Editing a minibinder against a bacterial Rrf2 family regulator

The starting design is a 64-residue helical minibinder that rests its first and third helices against a bacterial Rrf2 family transcriptional regulator. All structures and binding outcomes here are computer predictions, and none has been measured.

Target sequence: MKLSSKTEYAILALLELGQRYGKGYVLSRNIASSRDIPESFIERILLTLRNGGVIVSVRGANGGHCLAKDPCNISVREIIELFEGSLAPIDCVNERISSLSACCSVEASCVLKDLWQKMYDAMLASIENTTIKDLITQEKFQTEGTMYHI

Starting binder: MRIEDLSIPELERLYRIAFWAYDNPDKRHLVAGVLAAFGVDADDDDAIMRFTTRIHRQLRRLRQ

Binder F19, Y22, M49 and T52 gather around target F41, while binder D23 forms a salt bridge with target R44. The third helix runs from binder D46, beside target S4 and S5, to binder R57 and R60, beside a target loop carrying D36. Each round edits the best binder so far, called the template.

Round 1 makes Y22E, R50D and T53A. Binder Y22 lies against target F41, R50 grazes target S5 and Y9, and T53 hydrogen-bonds to target Y9 and touches target P38. The combination is predicted to be strongly deleterious. No reliable binding arrangement emerges, perhaps through lost packing or added negative charge, but no single edit can be blamed.

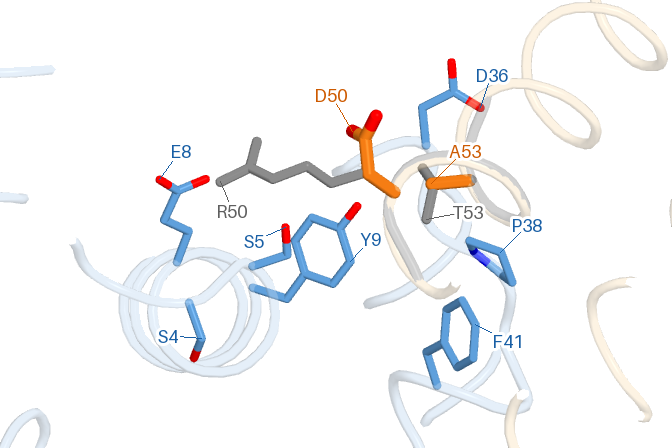
T53A and R50D overlaid on the template's pose near target S5, Y9 and P38, with old side chains gray, new ones orange and target residues blue. Each close-up shows one of several predicted models, with close polar atoms joined by dashes; only those that persist from model to model count as bonds in the text.

Round 2 tries H56N, replacing a histidine that rests on target I37 and P38. This edit is predicted to be deleterious. Asparagine keeps only the contact with target P38, although binder R60 gains packing and a backbone hydrogen bond with target S33. The smaller side chain probably covers this nonpolar stretch of loop less well than a ring.

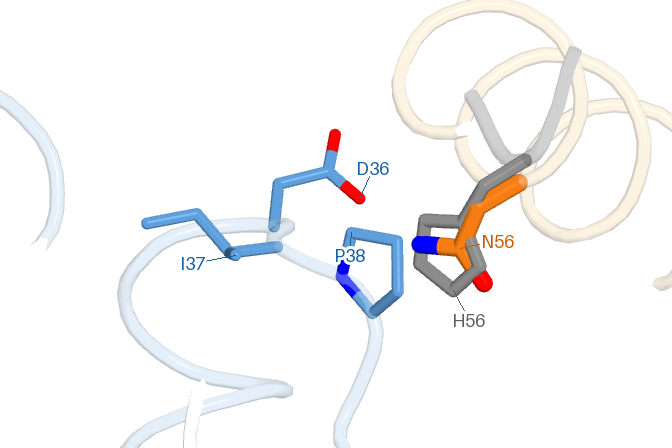
H56N beside target D36, I37 and P38.

Round 3 combines T52R, R57Q and R60E. Binder T52 touches target F41, and both arginines form salt bridges with target D36. The predicted effect is strongly deleterious, with no dependable placement of the binder. Removing positive charge near an aspartate could be responsible, as could crowding a phenyl ring with arginine.

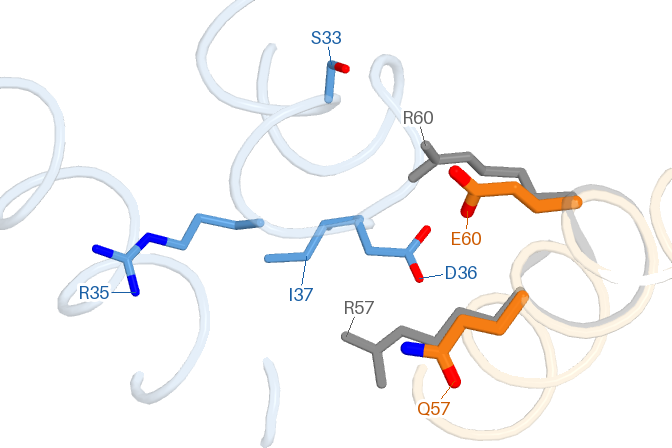
R57Q and R60E overlaid on the template's pose near target S33, R35 and D36.

Round 4 makes D46E. The aspartate sits against target S4 and S5, hydrogen-bonding to the latter's side chain and backbone. Lengthening it is predicted to be strongly deleterious. Glutamate keeps those interactions, and new hydrogen bonds join binder Y15 to target S40 and binder H56 to target D36, so the contacts do not explain the loss.

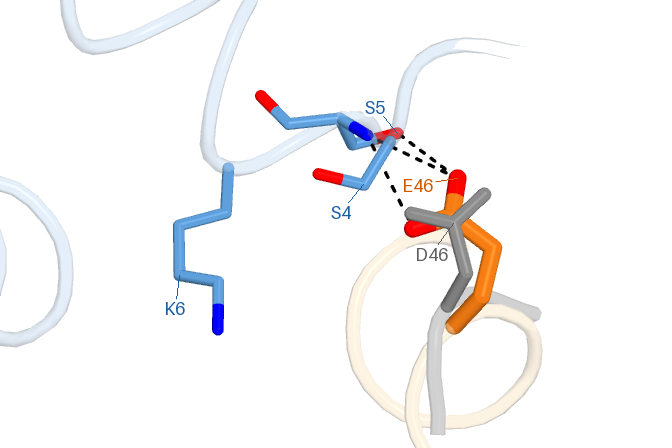
D46E beside target S4, S5 and K6.

Round 5 pairs Y22V with R57K, changing a ring that meets target F41 and an arginine that engages both the charge and the backbone of target D36. Together they are predicted to be strongly deleterious, and the binder's position becomes uncertain. Valine may fall short of the target's ring, while lysine keeps the charge but lacks arginine's broad hydrogen-bonding group.

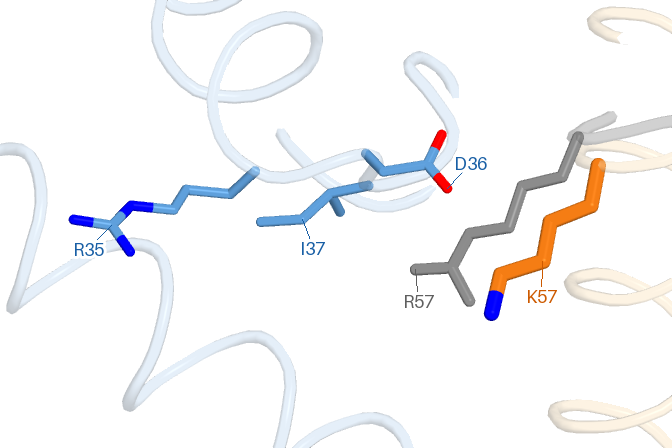
R57K beside target R35, D36 and I37.

Round 6 introduces Y15I, Y22H and R57K. Binder Y15 only brushes target P38, while Y22 contacts target F41 and R57 holds target D36. The prediction is strongly deleterious, with no trustworthy complex. Like the previous round, this one changes binder Y22 and R57 together, so their contributions cannot be separated.

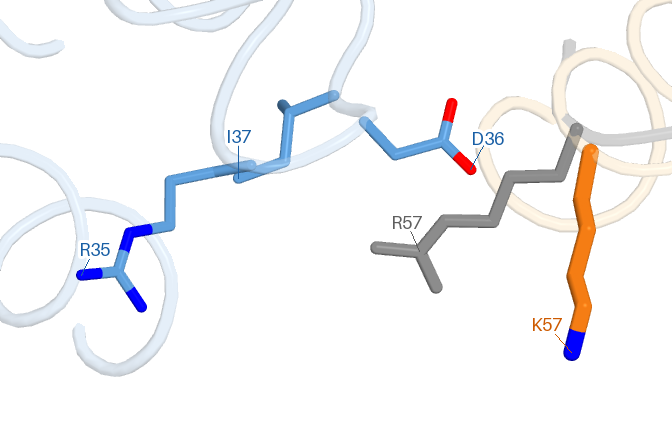
R57K overlaid on the template's pose near target R35, D36 and I37.

Round 7 makes Y15M, F19W and T52M. Binder Y15 skims target P38, F19 lies on target S40 and F41, and T52 also meets target F41. This set is predicted to be strongly deleterious. There is no clear binding mode to inspect, though larger side chains at binder positions 19 and 52 may overfill the space around the target's ring.

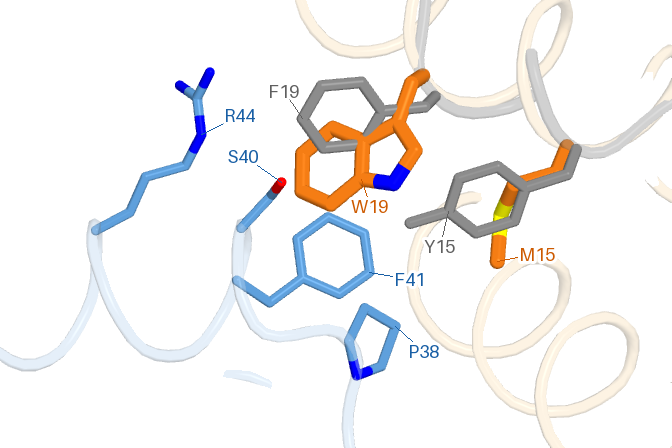
F19W and Y15M overlaid on the template's pose near target P38, S40, F41 and R44.

Round 8 tries T52V alone, at the threonine adjoining target F41. The edit is predicted to be beneficial and enters the template. Valine keeps that contact, and binder R60 gains a hydrogen bond to the backbone of target S33. Valine has nearly the shape of threonine, with a methyl in place of the hydroxyl, so it probably suits the nonpolar ring better without needing more room.

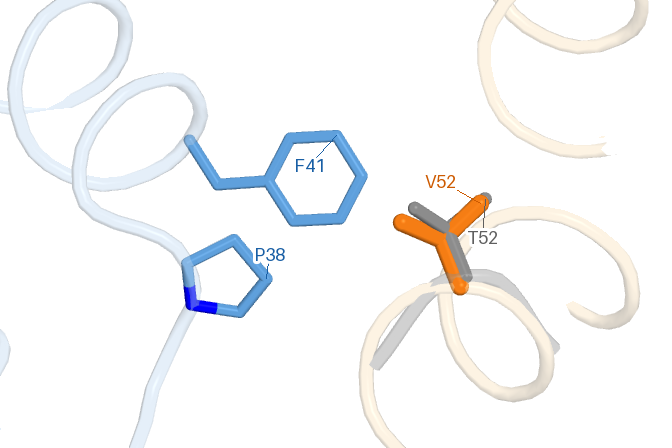
T52V beside target P38 and F41.

Round 9 applies T53L to the new template. This threonine nestles against target Y9 and P38 and hydrogen-bonds to the tyrosine. Leucine is predicted to be strongly deleterious, leaving the binder without a reliable position. Both leucine and the alanine of round 1 lack a hydroxyl, which suggests that the hydrogen bond matters, though leucine's bulk may also hurt.

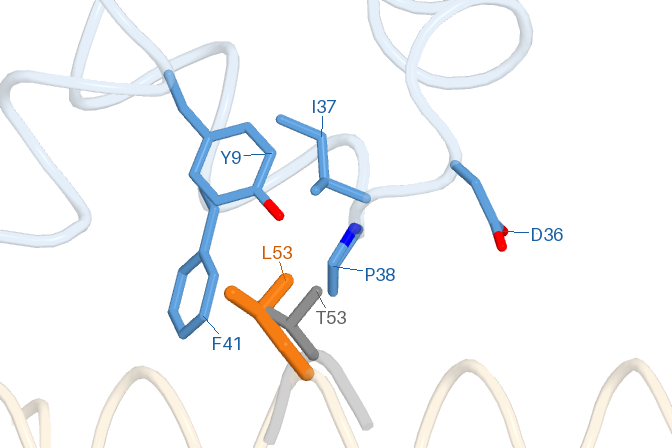
T53L beside target Y9, P38 and F41.

Round 10 combines F19Q, D23W and R57Y. In this template, binder F19 touches target S40, F41 and R44, D23 pairs with target R44, and R57 hydrogen-bonds to the backbone of target R35 and D36. A strongly deleterious effect is predicted, and no convincing complex forms. Nonpolar packing, a salt bridge and backbone bonds are all put at risk at once.

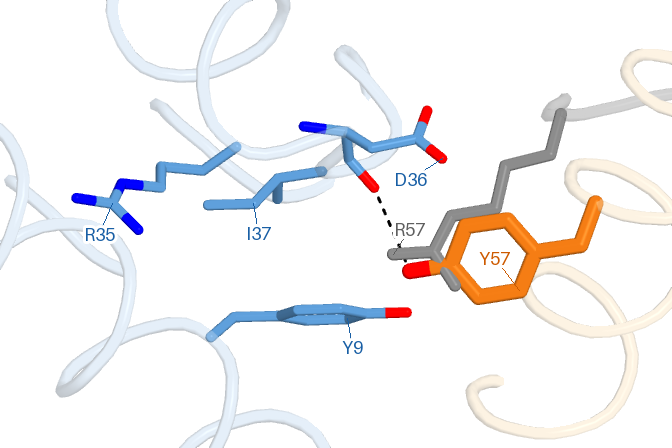
R57Y beside target Y9, R35, D36 and I37.

Round 11 isolates R57Y, at the arginine that reaches the backbone of target R35 and D36. Alone, it is predicted to be strongly deleterious, with the docking left uncertain. A rigid, uncharged ring probably cannot reproduce arginine's hydrogen bonds to the loop.

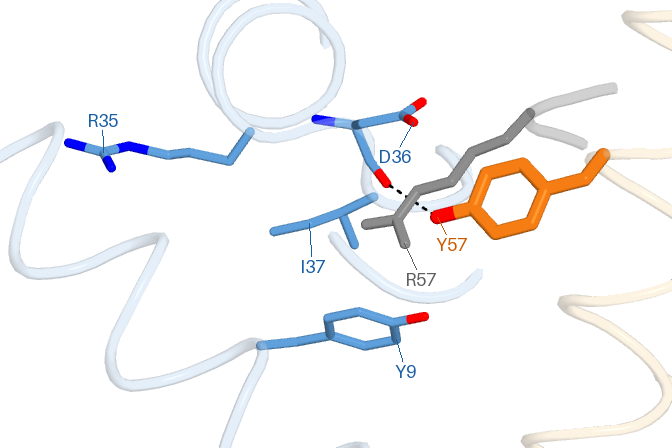
R57Y with target R35, D36 and I37 and nearby Y9.

Round 12 tests R57M at the same arginine, which also leans against target D36. Methionine too is predicted to be strongly deleterious and yields no dependable arrangement. A long, flexible chain seems insufficient without arginine's charged, hydrogen-bonding tip.

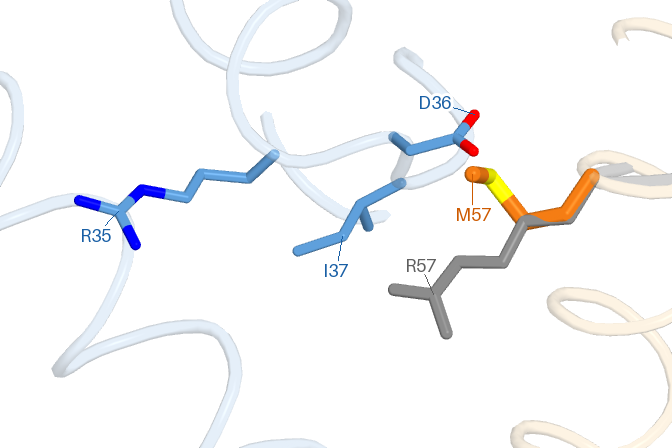
R57M overlaid on the template's pose near target R35, D36 and I37.

Round 13 makes Y15W, where the tyrosine has only a glancing contact with target P38. The change is predicted to be strongly deleterious, and the binder can no longer be placed with confidence. So light a contact does not explain this, although the larger ring may be hard to accommodate.

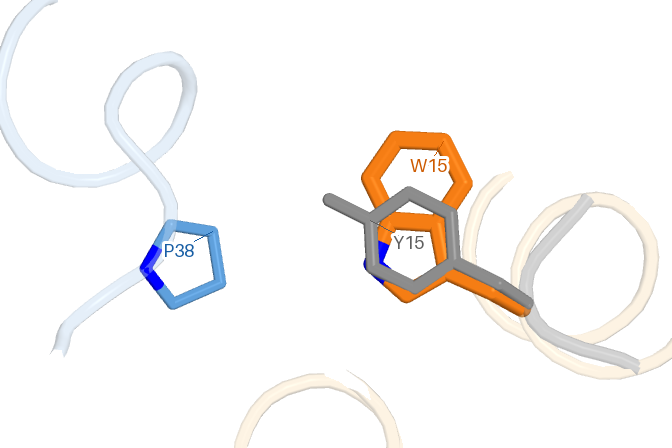
Y15W overlaid on the template's pose near target P38.

Round 14 returns to D46E, now with binder V52 present. The aspartate still touches target S4 and hydrogen-bonds to target S5. Again the edit is predicted to be strongly deleterious. Glutamate preserves the contacts, and binder R50 no longer lies near the like charge of target K2, so nothing in the contacts accounts for the result. The repeat suggests that the shorter side chain fits better.

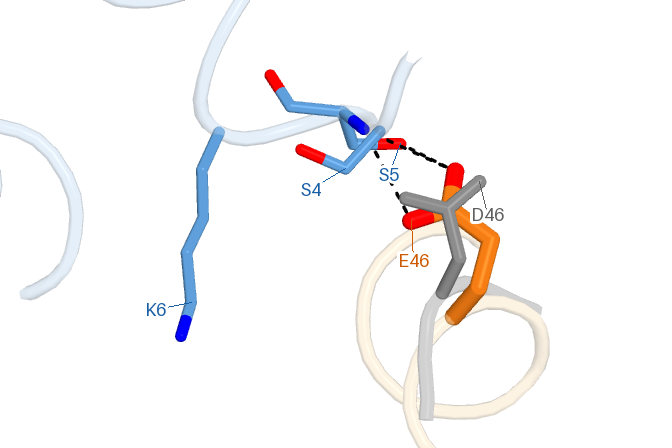
D46E with target S4, S5 and K6.

Round 15 pairs F19M with H56Y. Binder F19 lies against target S40, F41 and R44, and H56 against target I37 and P38. The pair is predicted to be beneficial, and both edits are carried forward. Methionine touches only target F41, while tyrosine spans target D36, I37 and P38. Binder R57 regains its salt bridge with target D36 and loses its backbone bond to target R35. Broader coverage of the loop is a plausible reason, consistent with round 2, but neither edit is tested alone.

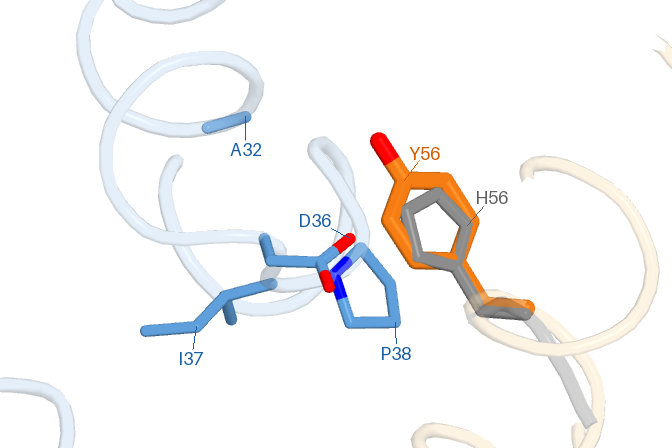
H56Y beside target A32, D36, I37 and P38.

Round 16 makes V34T and A37S in the binder's second helix and D45E in its third. None of these residues touches the target consistently. The prediction is beneficial, so all three edits join the template. The new side chains make no lasting target contact either, leaving the gain unexplained; an indirect effect on the binder's fold is possible.

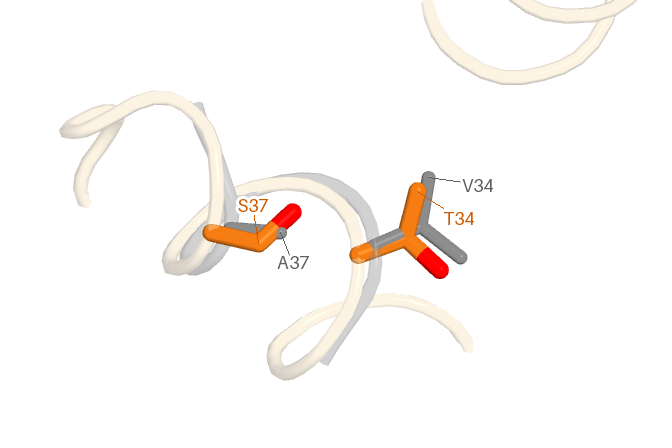
V34T and A37S, with no target residue close enough to be drawn.

Round 17 tries V52L, at the valine resting on target F41. It is predicted to be deleterious, and valine stays. Leucine still reaches the ring, so the preference probably reflects valine's compact shape as well as its nonpolar character.

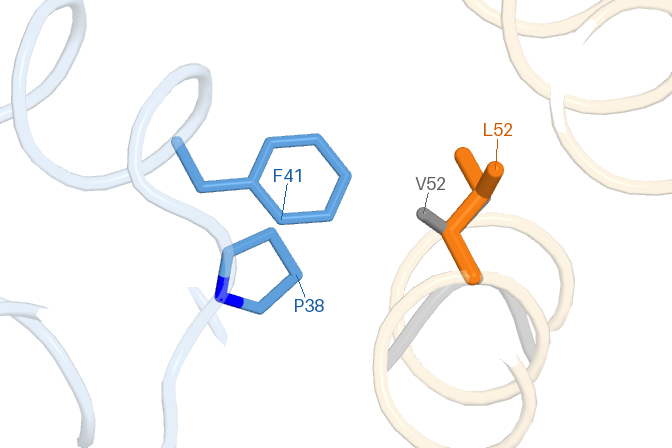
V52L beside target P38 and F41.

The best design is the template from round 16, carrying F19M, V34T, A37S, D45E, T52V and H56Y. It is predicted to bind far better than the starting design, and its interface is modelled with confidence.

Final binder: MRIEDLSIPELERLYRIAMWAYDNPDKRHLVAGTLASFGVDADDEDAIMRFVTRIYRQLRRLRQ

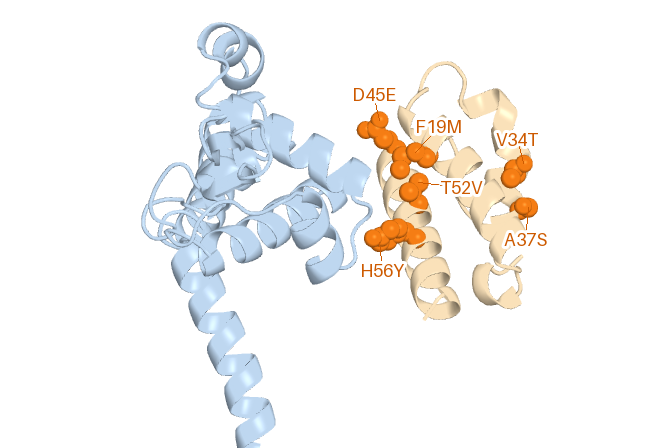
The whole final complex, with the target pale blue, the binder pale orange and the side chains that differ from the start as orange spheres.

The predictions favor a close, largely nonpolar fit around target F41, supplied by binder M19, Y22, M49 and V52. At position 52, valine is preferred to both polar threonine and larger leucine. Binder M49 also reaches target S5, K6 and Y9, though its importance is untested. Along the target loop from D36 to P38, they favor an aromatic ring at binder position 56 and arginine at 57, with binder R60 also pairing with target D36.

Among the other polar contacts, the predictions favor aspartate at binder position 46 for target S5 and threonine at 53 for target Y9. Binder D23 keeps its salt bridge with target R44, but like binder Y22 and R60 it is only edited in combination, so the case for it is weaker. The changes to avoid are lengthening binder D46, putting leucine at 52 or 53, shrinking 56 to asparagine, replacing R57 and enlarging Y15 to tryptophan.